# Reading a Nanobody Interface with a HicB-like Antitoxin

Our target is a HicB-like antitoxin domain protein from Pseudomonadota, and our binder is a 114-residue nanobody. Every structure and every effect on binding here is a computed prediction rather than a measurement.

Target sequence: MLRYPVVLTPDDDGSLLVTCPDLPEVTSFGDDEAEALIHGADAVATALKGRITARQPIPEPSPITDRSVALSSLIALKLELYRAMAETNVRKADLVRRLQVHPPQVDRLLDLDHDSRLDQLEAALTACGREIVVATRAA

Starting nanobody: QVQLVESGGGLVQAGGSLRLSCAASGSIVSKYAMGWYRQAPGKQRELVAAILRSGKTYYADSVKGRFTLSRDNAKNTVYLQMNSLKPEDTAVYYCNVVNMPDYWGQGTQVTVSS

Structure prediction before any mutation:
Amino acid sequence: MLRYPVVLTPDDDGSLLVTCPDLPEVTSFGDDEAEALIHGADAVATALKGRITARQPIPEPSPITDRSVALSSLIALKLELYRAMAETNVRKADLVRRLQVHPPQVDRLLDLDHDSRLDQLEAALTACGREIVVATRAA
Amino acid sequence: QVQLVESGGGLVQAGGSLRLSCAASGSIVSKYAMGWYRQAPGKQRELVAAILRSGKTYYADSVKGRFTLSRDNAKNTVYLQMNSLKPEDTAVYYCNVVNMPDYWGQGTQVTVSS
Repeated sequence: MLRYPVVLTPDDDGSLLVTCPDLPEVTSFGDDEAEALIHGADAVATALKGRITARQPIPEPSPITDRSVALSSLIALKLELYRAMAETNVRKADLVRRLQVHPPQVDRLLDLDHDSRLDQLEAALTACGREIVVATRAA
Repeated sequence: QVQLVESGGGLVQAGGSLRLSCAASGSIVSKYAMGWYRQAPGKQRELVAAILRSGKTYYADSVKGRFTLSRDNAKNTVYLQMNSLKPEDTAVYYCNVVNMPDYWGQGTQVTVSS
């Protein structure tokens, strides 16, 4: 589970402005805290997708000291692939060659809205010299 | 249909000041939280300042103490006073409602030379 801290700035009527210290482009709003956190999660996911499209760095989350929003494990893996490609200087064309797939299949691996298969993400991460480690803990 | 028109941008030397205006149709300035955003070339659009419905204000850390957001409900207008401008403030500035805007105007260009 990937989490980014968010700051909720309350107004007198119980509504809240949502901002994210790691992603200055994140701005959202809710009529109460539950709605603010839902809209905040959507805004964070949208910001991360925008960074991938613009080939910008994905900042690591700051320490969580109060409220946070969660992103799916699938999104977290796609972000790890994006980072691994940058760190190892592996481009989309390199993945096309190494995985013997068509270019749209690689585009989908980096599309945070696409429901990619785990085995395809594993293969792409392996091509970048990465290994997925899975752990769980009591909730 | 609601319209938001930004103005007041221009070229200014570092250390200078500019005042941006956001004129709105309808009564939206008094009804909604309003924000000023900016986007530099090759960067993401970011929230710079917001004024909540109660009049409380929020400022991004990069502009705290230098920028002041205010609102004139009678004129249906939001202002951003920008003081002690730095070259890194160079961007197109936009105003909008804070709650999930899905339309952006042309903005107003602010250029700060060293």

Numbering runs sequentially along each chain, not by an antibody scheme.

The nanobody's CDR2 loop meets an acidic target loop. Binder Arg53 forms a salt bridge with target Asp13, hydrogen-bonds to Asp11 and Ser15, and rests against Phe29. Binder Ser54 also hydrogen-bonds to target Asp11, while binder Lys56 pairs with target Asp12.

On the target's strands, Leu17 lies against binder Leu47, Tyr58 and Val98. The nanobody's framework joins in too, with Tyr37 against target Thr27. Each variant is built from the current lead, the best design so far, beginning with this one.

## CDR2 and its partners in CDR3

Problem: Do L52F, Y58I and V98Q impair binding to the target?

Solution: Yes, predicted binding is greatly impaired. In the current lead, Leu52 touches target Asp11, while binder Tyr58 and Val98 cover target Leu17. A smaller isoleucine and a polar glutamine may cover that hydrophobic residue poorly, but the variant cannot be placed reliably, so its contacts are unknown.

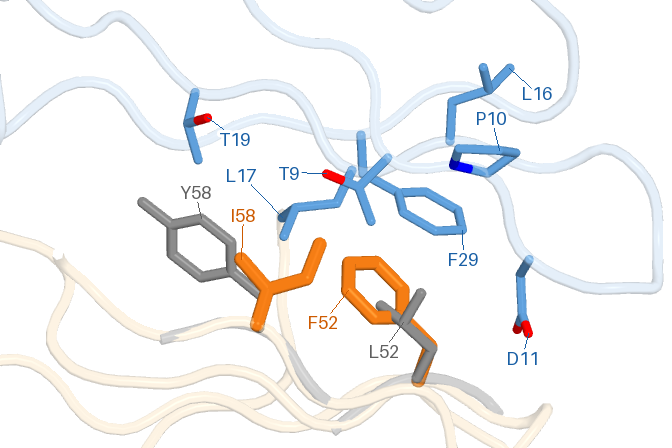
L52F and Y58I overlaid on the earlier pose near target Asp11, Leu17 and Thr19, with old side chains gray, new ones orange and target residues blue. In every panel, a dashed line is a polar contact in that particular model; the text follows the consensus of the predictions, so the two can differ.

Problem: Before R53S and N99T go on an order sheet, do they hurt binding?

Solution: Yes, predicted binding suffers badly, and no dependable pose emerges. Both original residues touch target Phe29. Serine also lacks the charge and reach for arginine's salt bridge to target Asp13, a plausible cost.

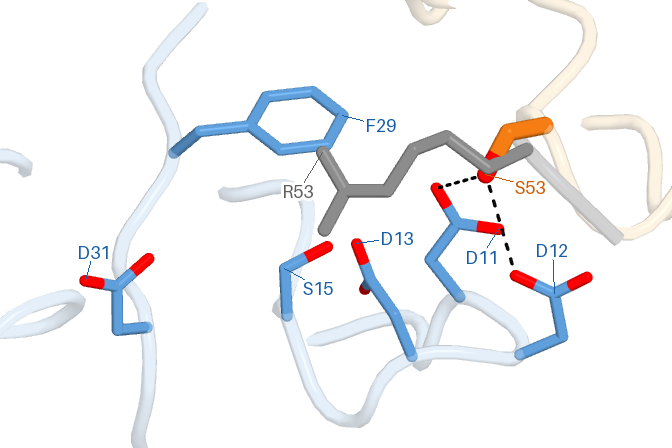
R53S beside target Asp11, Asp13, Ser15 and Phe29.

Problem: Are L52T, R53W and S54A tolerated without loss of affinity?

Solution: No, predicted affinity falls sharply, and the binder's placement is uncertain. All three original residues meet target Asp11. Removing a positive charge and a hydroxyl probably leaves the acidic loop short of partners.

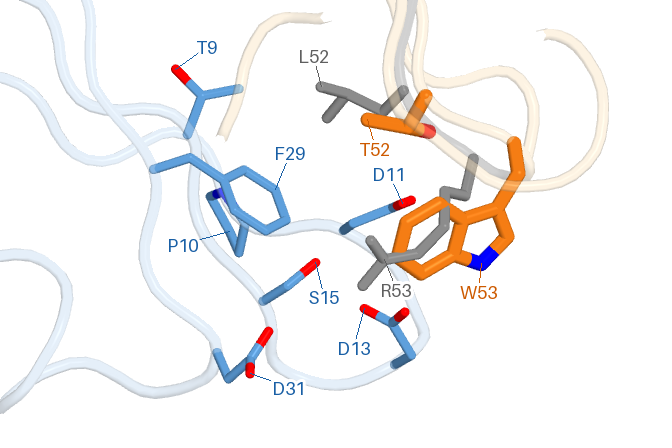
R53W and L52T overlaid on the earlier pose near target Asp11, Asp13 and Phe29.

Problem: Do R53Q, Y58I and N99A hurt binding?

Solution: Yes, they hurt modelled binding severely. Glutamine can hydrogen-bond but cannot replace the salt bridge to target Asp13. The other replacements shrink side chains that touch target Leu17, Thr19 and Phe29. Without a reliable pose, these remain possible causes.

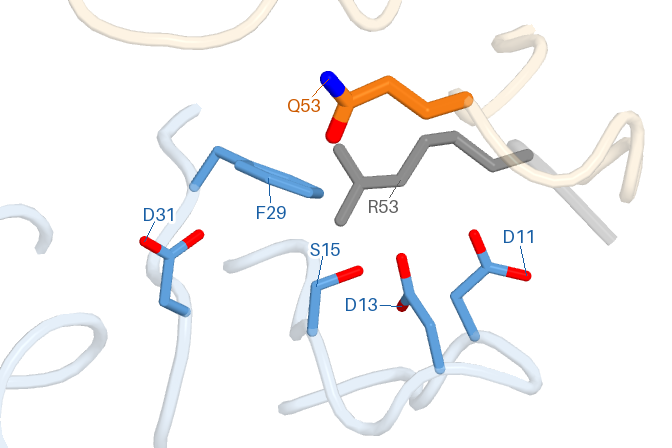
R53Q beside target Asp11, Asp13 and Phe29.

## Around target Phe29 and the acidic loop

Problem: Do N99G and M100E leave binding better or worse than in the current lead?

Solution: Better, by prediction, and both are carried forward. Binder Asn99 rests on target Phe29 and binder Met100 only grazes target Ser28, yet neither replacement keeps a steady contact. Binder Val98 now reaches target Phe29. Glycine may let CDR3 settle differently, but the contacts do not clearly explain the gain.

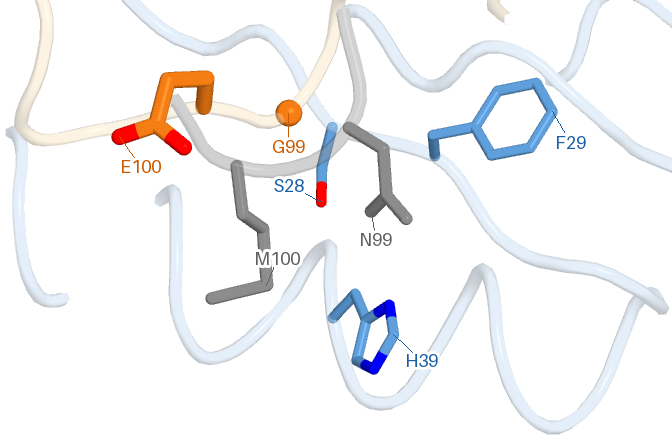
N99G and M100E near target Ser28, Phe29 and His39.

Problem: Do A33F, S54N and K56R bring about stronger binding?

Solution: No, computed binding weakens. Binder Phe33 extends alanine's contact with target Phe29 to Asp11, Ser15, Leu16 and Leu17, and binder Asn54 adds a hydrogen bond to target Asp12. However, binder Arg56 trades the Asp12 salt bridge for contact with target Thr9 and Pro10, and binder Arg53 and Val98 leave target Phe29. Those losses may outweigh the additions.

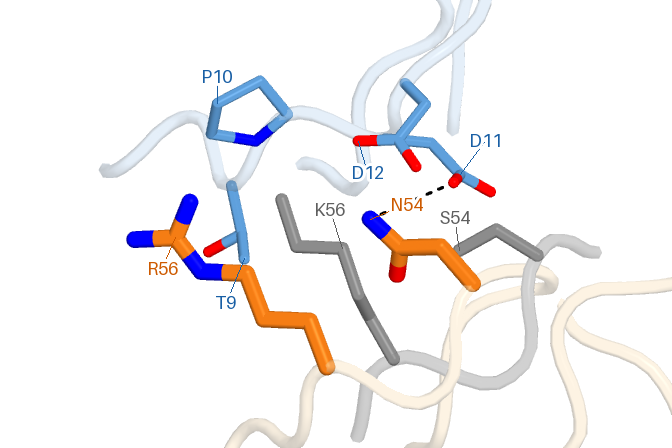
S54N and K56R beside target Thr9, Pro10, Asp11 and Asp12.

Problem: Do A33F, R53S and S54V impair binding?

Solution: Yes, predicted binding is heavily impaired, with no trustworthy pose. In the current lead, Arg53 bridges to target Asp31 as well as Asp13, which serine cannot do. Valine also lacks the hydroxyl that suits target Asp11, so lost polar pairing is a likely cause.

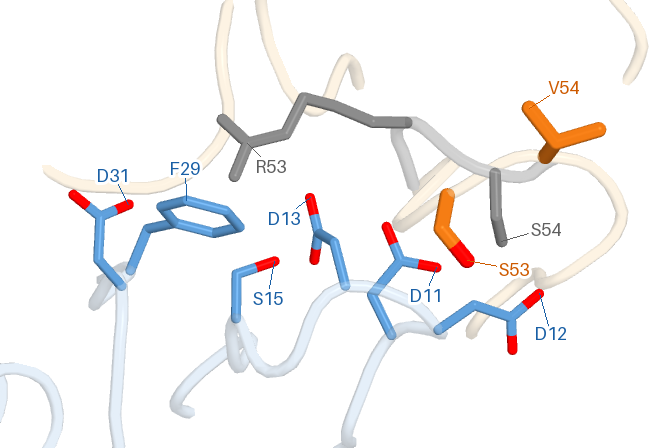
R53S and S54V overlaid on the earlier pose near target Asp11, Asp13 and Asp31.

Problem: Before we order L52F, S54K and Y58N, do they hurt binding?

Solution: Yes, expected binding suffers greatly. Lysine might seem suited to an acidic loop, but it may not fit where the small serine bonds to target Asp11. Phenylalanine adds bulk nearby, and asparagine removes a ring from over target Leu17. The pose is too uncertain to separate these explanations.

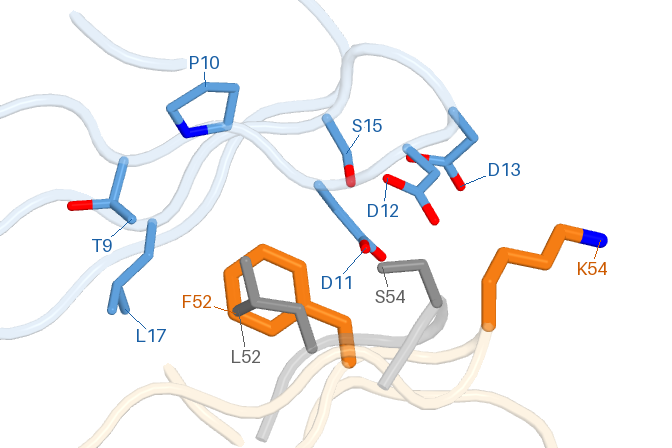
L52F and S54K near target Asp11, Asp12 and Leu17.

## Target Asp12 and the strand surface

Problem: Are K56I and V98Y tolerated without loss of affinity?

Solution: No, much predicted affinity is lost. Isoleucine cannot keep lysine's salt bridge to target Asp12, while tyrosine enlarges the side chain facing target Phe29. With no dependable pose, this pair alone cannot tell us which replacement is responsible.

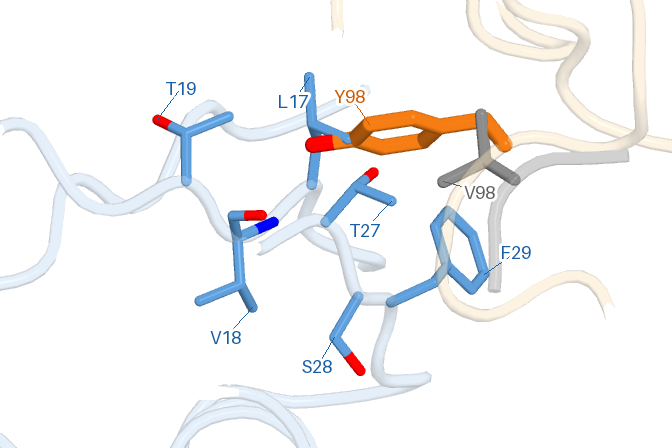
V98Y overlaid on the earlier pose near target Leu17, Thr27, Ser28 and Phe29.

Problem: Do R53K and K56R hurt binding?

Solution: Yes, they hurt computed binding badly, although both charges are preserved. Binder Lys53 keeps the bridge to target Asp13 but loses Asp31 and Phe29. Binder Arg56 leaves target Asp12 for the backbone of Pro10. The exact position of each charge apparently matters.

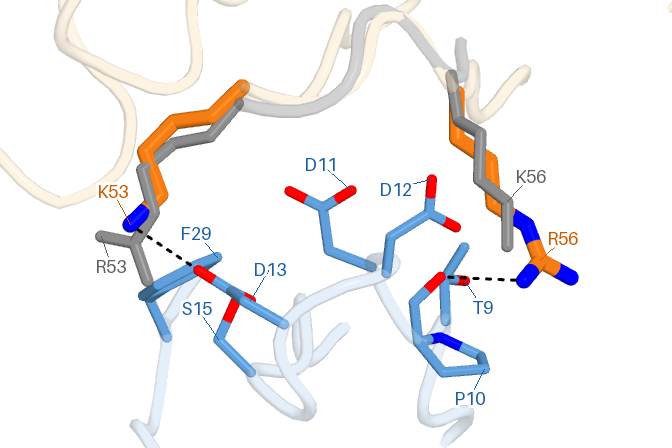
R53K and K56R beside target Pro10, Asp12, Asp13 and Phe29.

Problem: Tell me, do A33M, Y58H and D102P leave binding better or worse?

Solution: Better in the prediction, so all three enter the current lead. Where binder Ala33 touches only target Phe29, the flexible, hydrophobic methionine also reaches Ser15, Leu16 and Leu17. Binder His58 keeps target Leu17 but gives up Thr19, and neither residue at binder position 102 makes a steady contact here. Methionine's packing is a plausible contributor, though it is not tested alone.

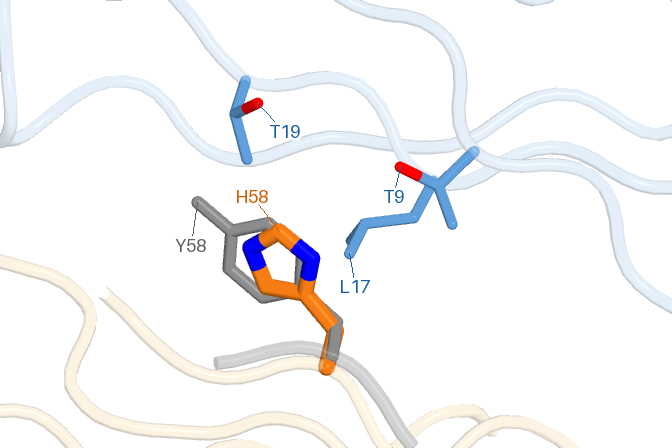
Y58H beside target Thr9, Leu17 and Thr19.

Problem: Do K56Y and V98M bring about stronger binding than the current lead's?

Solution: No, modelled binding weakens greatly. Binder Met98 keeps target Leu17 and exchanges Ser28 for Phe29, while binder Tyr56 merely brushes target Pro10 and Asp11. The missing salt bridge to target Asp12 is again a suspect.

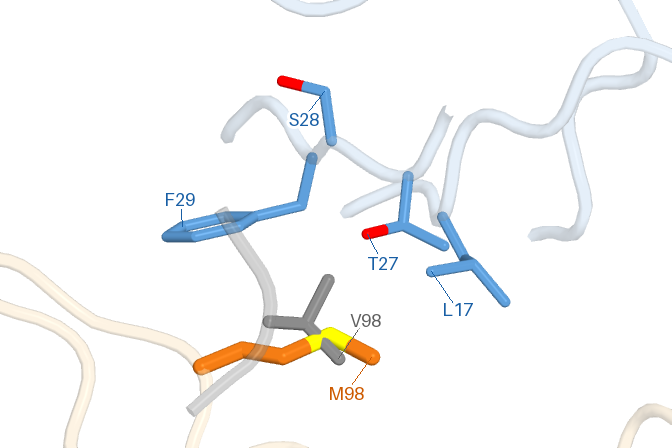
V98M beside target Leu17, Thr27, Ser28 and Phe29.

Problem: Do R53F and G99D impair binding?

Solution: Yes, predicted binding is severely impaired, and the binder cannot be positioned with confidence. Phenylalanine cannot pair with target Asp13 or Asp31. Aspartate adds bulk and charge where glycine skims target Thr27, Ser28 and Phe29, which may also cost something.

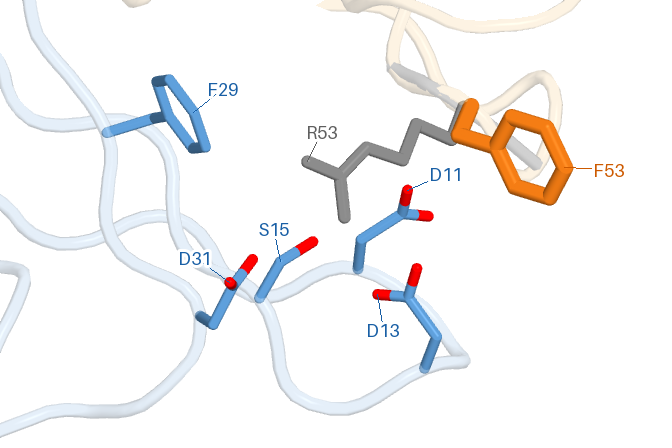
R53F overlaid on the earlier pose near target Asp13, Phe29 and Asp31.

Problem: Before Y32N and V98Y go on the order sheet, do they hurt binding?

Solution: No, they are predicted to help, and both are carried forward. Binder position 32 has no steady contact before or after. Binder Tyr98 keeps valine's contacts with target Leu17 and Ser28 and adds Thr27 and Phe29. Binder Tyr37 gains hydrogen bonds to target Val26 and Thr27, and binder Glu100 reaches target His39.

The broad ring probably suits this strand surface. That points toward K56I as the trouble in the earlier V98Y variant, although the surrounding sequence differs.

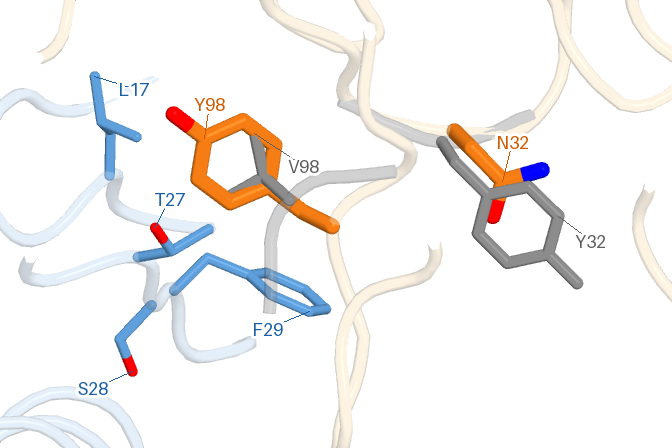
V98Y and Y32N with target Leu17, Thr27, Ser28 and Phe29.

Problem: Are A50L and Y98F tolerated without loss of affinity?

Solution: No, computed affinity drops steeply. Binder Leu50 touches target Leu17 just as alanine does, while binder Phe98 retains only target Thr27. Framework hydrogen bonds to target Glu25 and Val26 disappear, as does the salt bridge to Asp12. The lost hydroxyl, the added bulk or both may shift the binder.

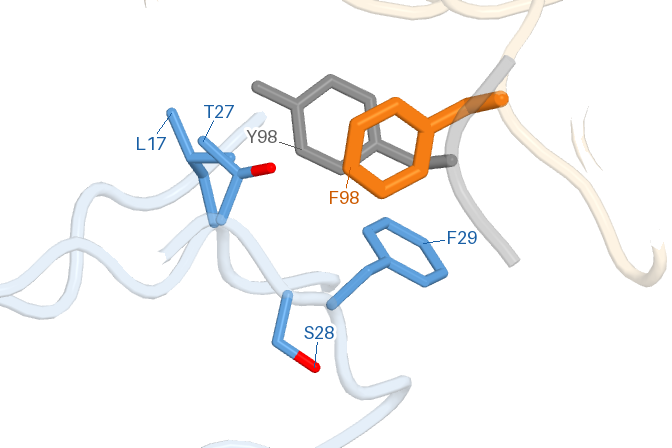
Y98F beside target Leu17, Thr27, Ser28 and Phe29.

## CDR2 against target Asp11

Problem: Do L52I, S54Q and P102A hurt binding?

Solution: Yes, they hurt predicted binding greatly and leave no reliable pose. In the current lead, Leu52 lies against target Asp11 and Leu17, Ser54 bonds to target Asp11, and Pro102 now touches target Thr27. Altered branching, a longer polar side chain or a looser CDR3 could each disturb that fit.

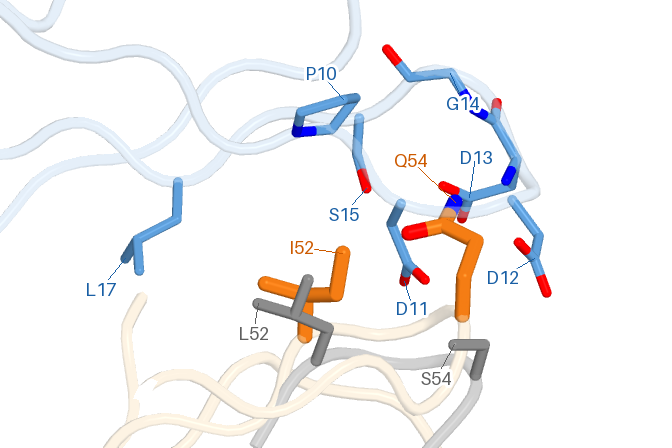
L52I and S54Q overlaid on the earlier pose near target Asp11, Asp12 and Leu17.

Problem: Do L52W and R53K leave binding better or worse than in the current lead?

Solution: Worse, by prediction. Binder Trp52 spreads onto target Thr9 and Pro10 and hydrogen-bonds to the backbone of Ser15. But binder Lys53 holds none of arginine's contacts, and binder Ser54 loses its backbone bond to target Asp11. The extra packing seems not to repay the lost salt bridges.

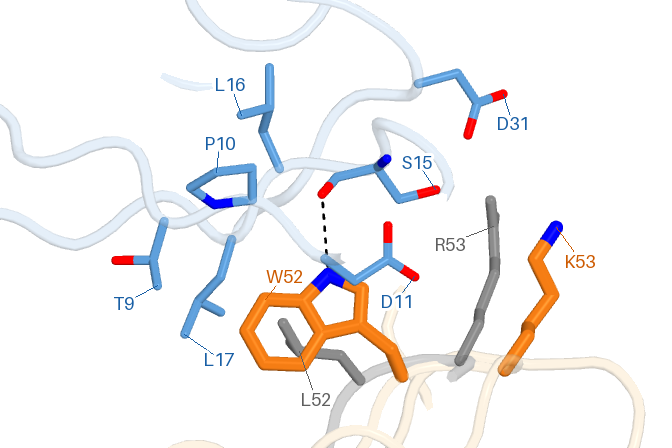
L52W and R53K near target Thr9, Pro10, Asp11, Ser15 and Asp31.

## The whole interface

The best design carries Y32N, A33M, Y58H, V98Y, N99G, M100E and D102P. It is predicted to bind far better than the start, with a confidently modelled interface.

Final nanobody: QVQLVESGGGLVQAGGSLRLSCAASGSIVSKNMMGWYRQAPGKQRELVAAILRSGKTHYADSVKGRFTLSRDNAKNTVYLQMNSLKPEDTAVYYCNVYGEPPYWGQGTQVTVSS

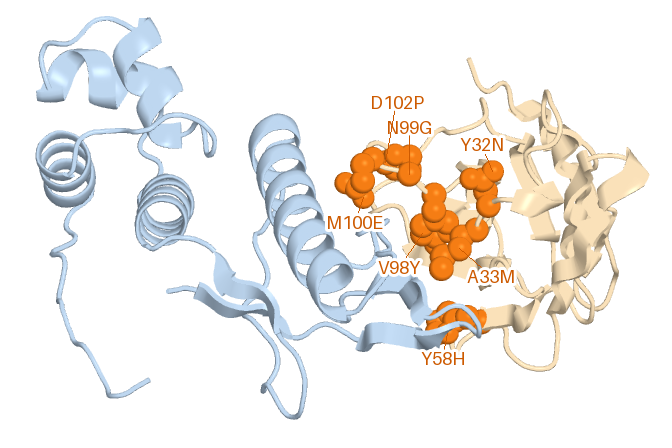
The final complex, with the target pale blue, the binder pale orange and side chains that differ from the start as orange spheres.

What does this target want? Because replacements always come in groups here, each preference is an inference.

At the acidic loop, the predictions favor binder Arg53 reaching target Asp13 and Asp31, a small Ser54 bonding to target Asp11, and Lys56 pairing with target Asp12, with binder Leu52 alongside. Every variant that alters one of these fares worse, even when charge is preserved.

Over target Leu17, Thr27 and Phe29, they favor broader packing: a flexible hydrophobic side chain at binder position 33 and tyrosine at 98, with small residues at 50 and 99. Framework Tyr37, Arg45 and Leu47 complete the fit through hydrogen bonds along the target stretch from Pro24 to Thr27.

The predictions argue against exchanging lysine and arginine in CDR2, enlarging binder position 50 while removing the Tyr98 hydroxyl, or giving up a well-placed salt bridge for extra surface contact.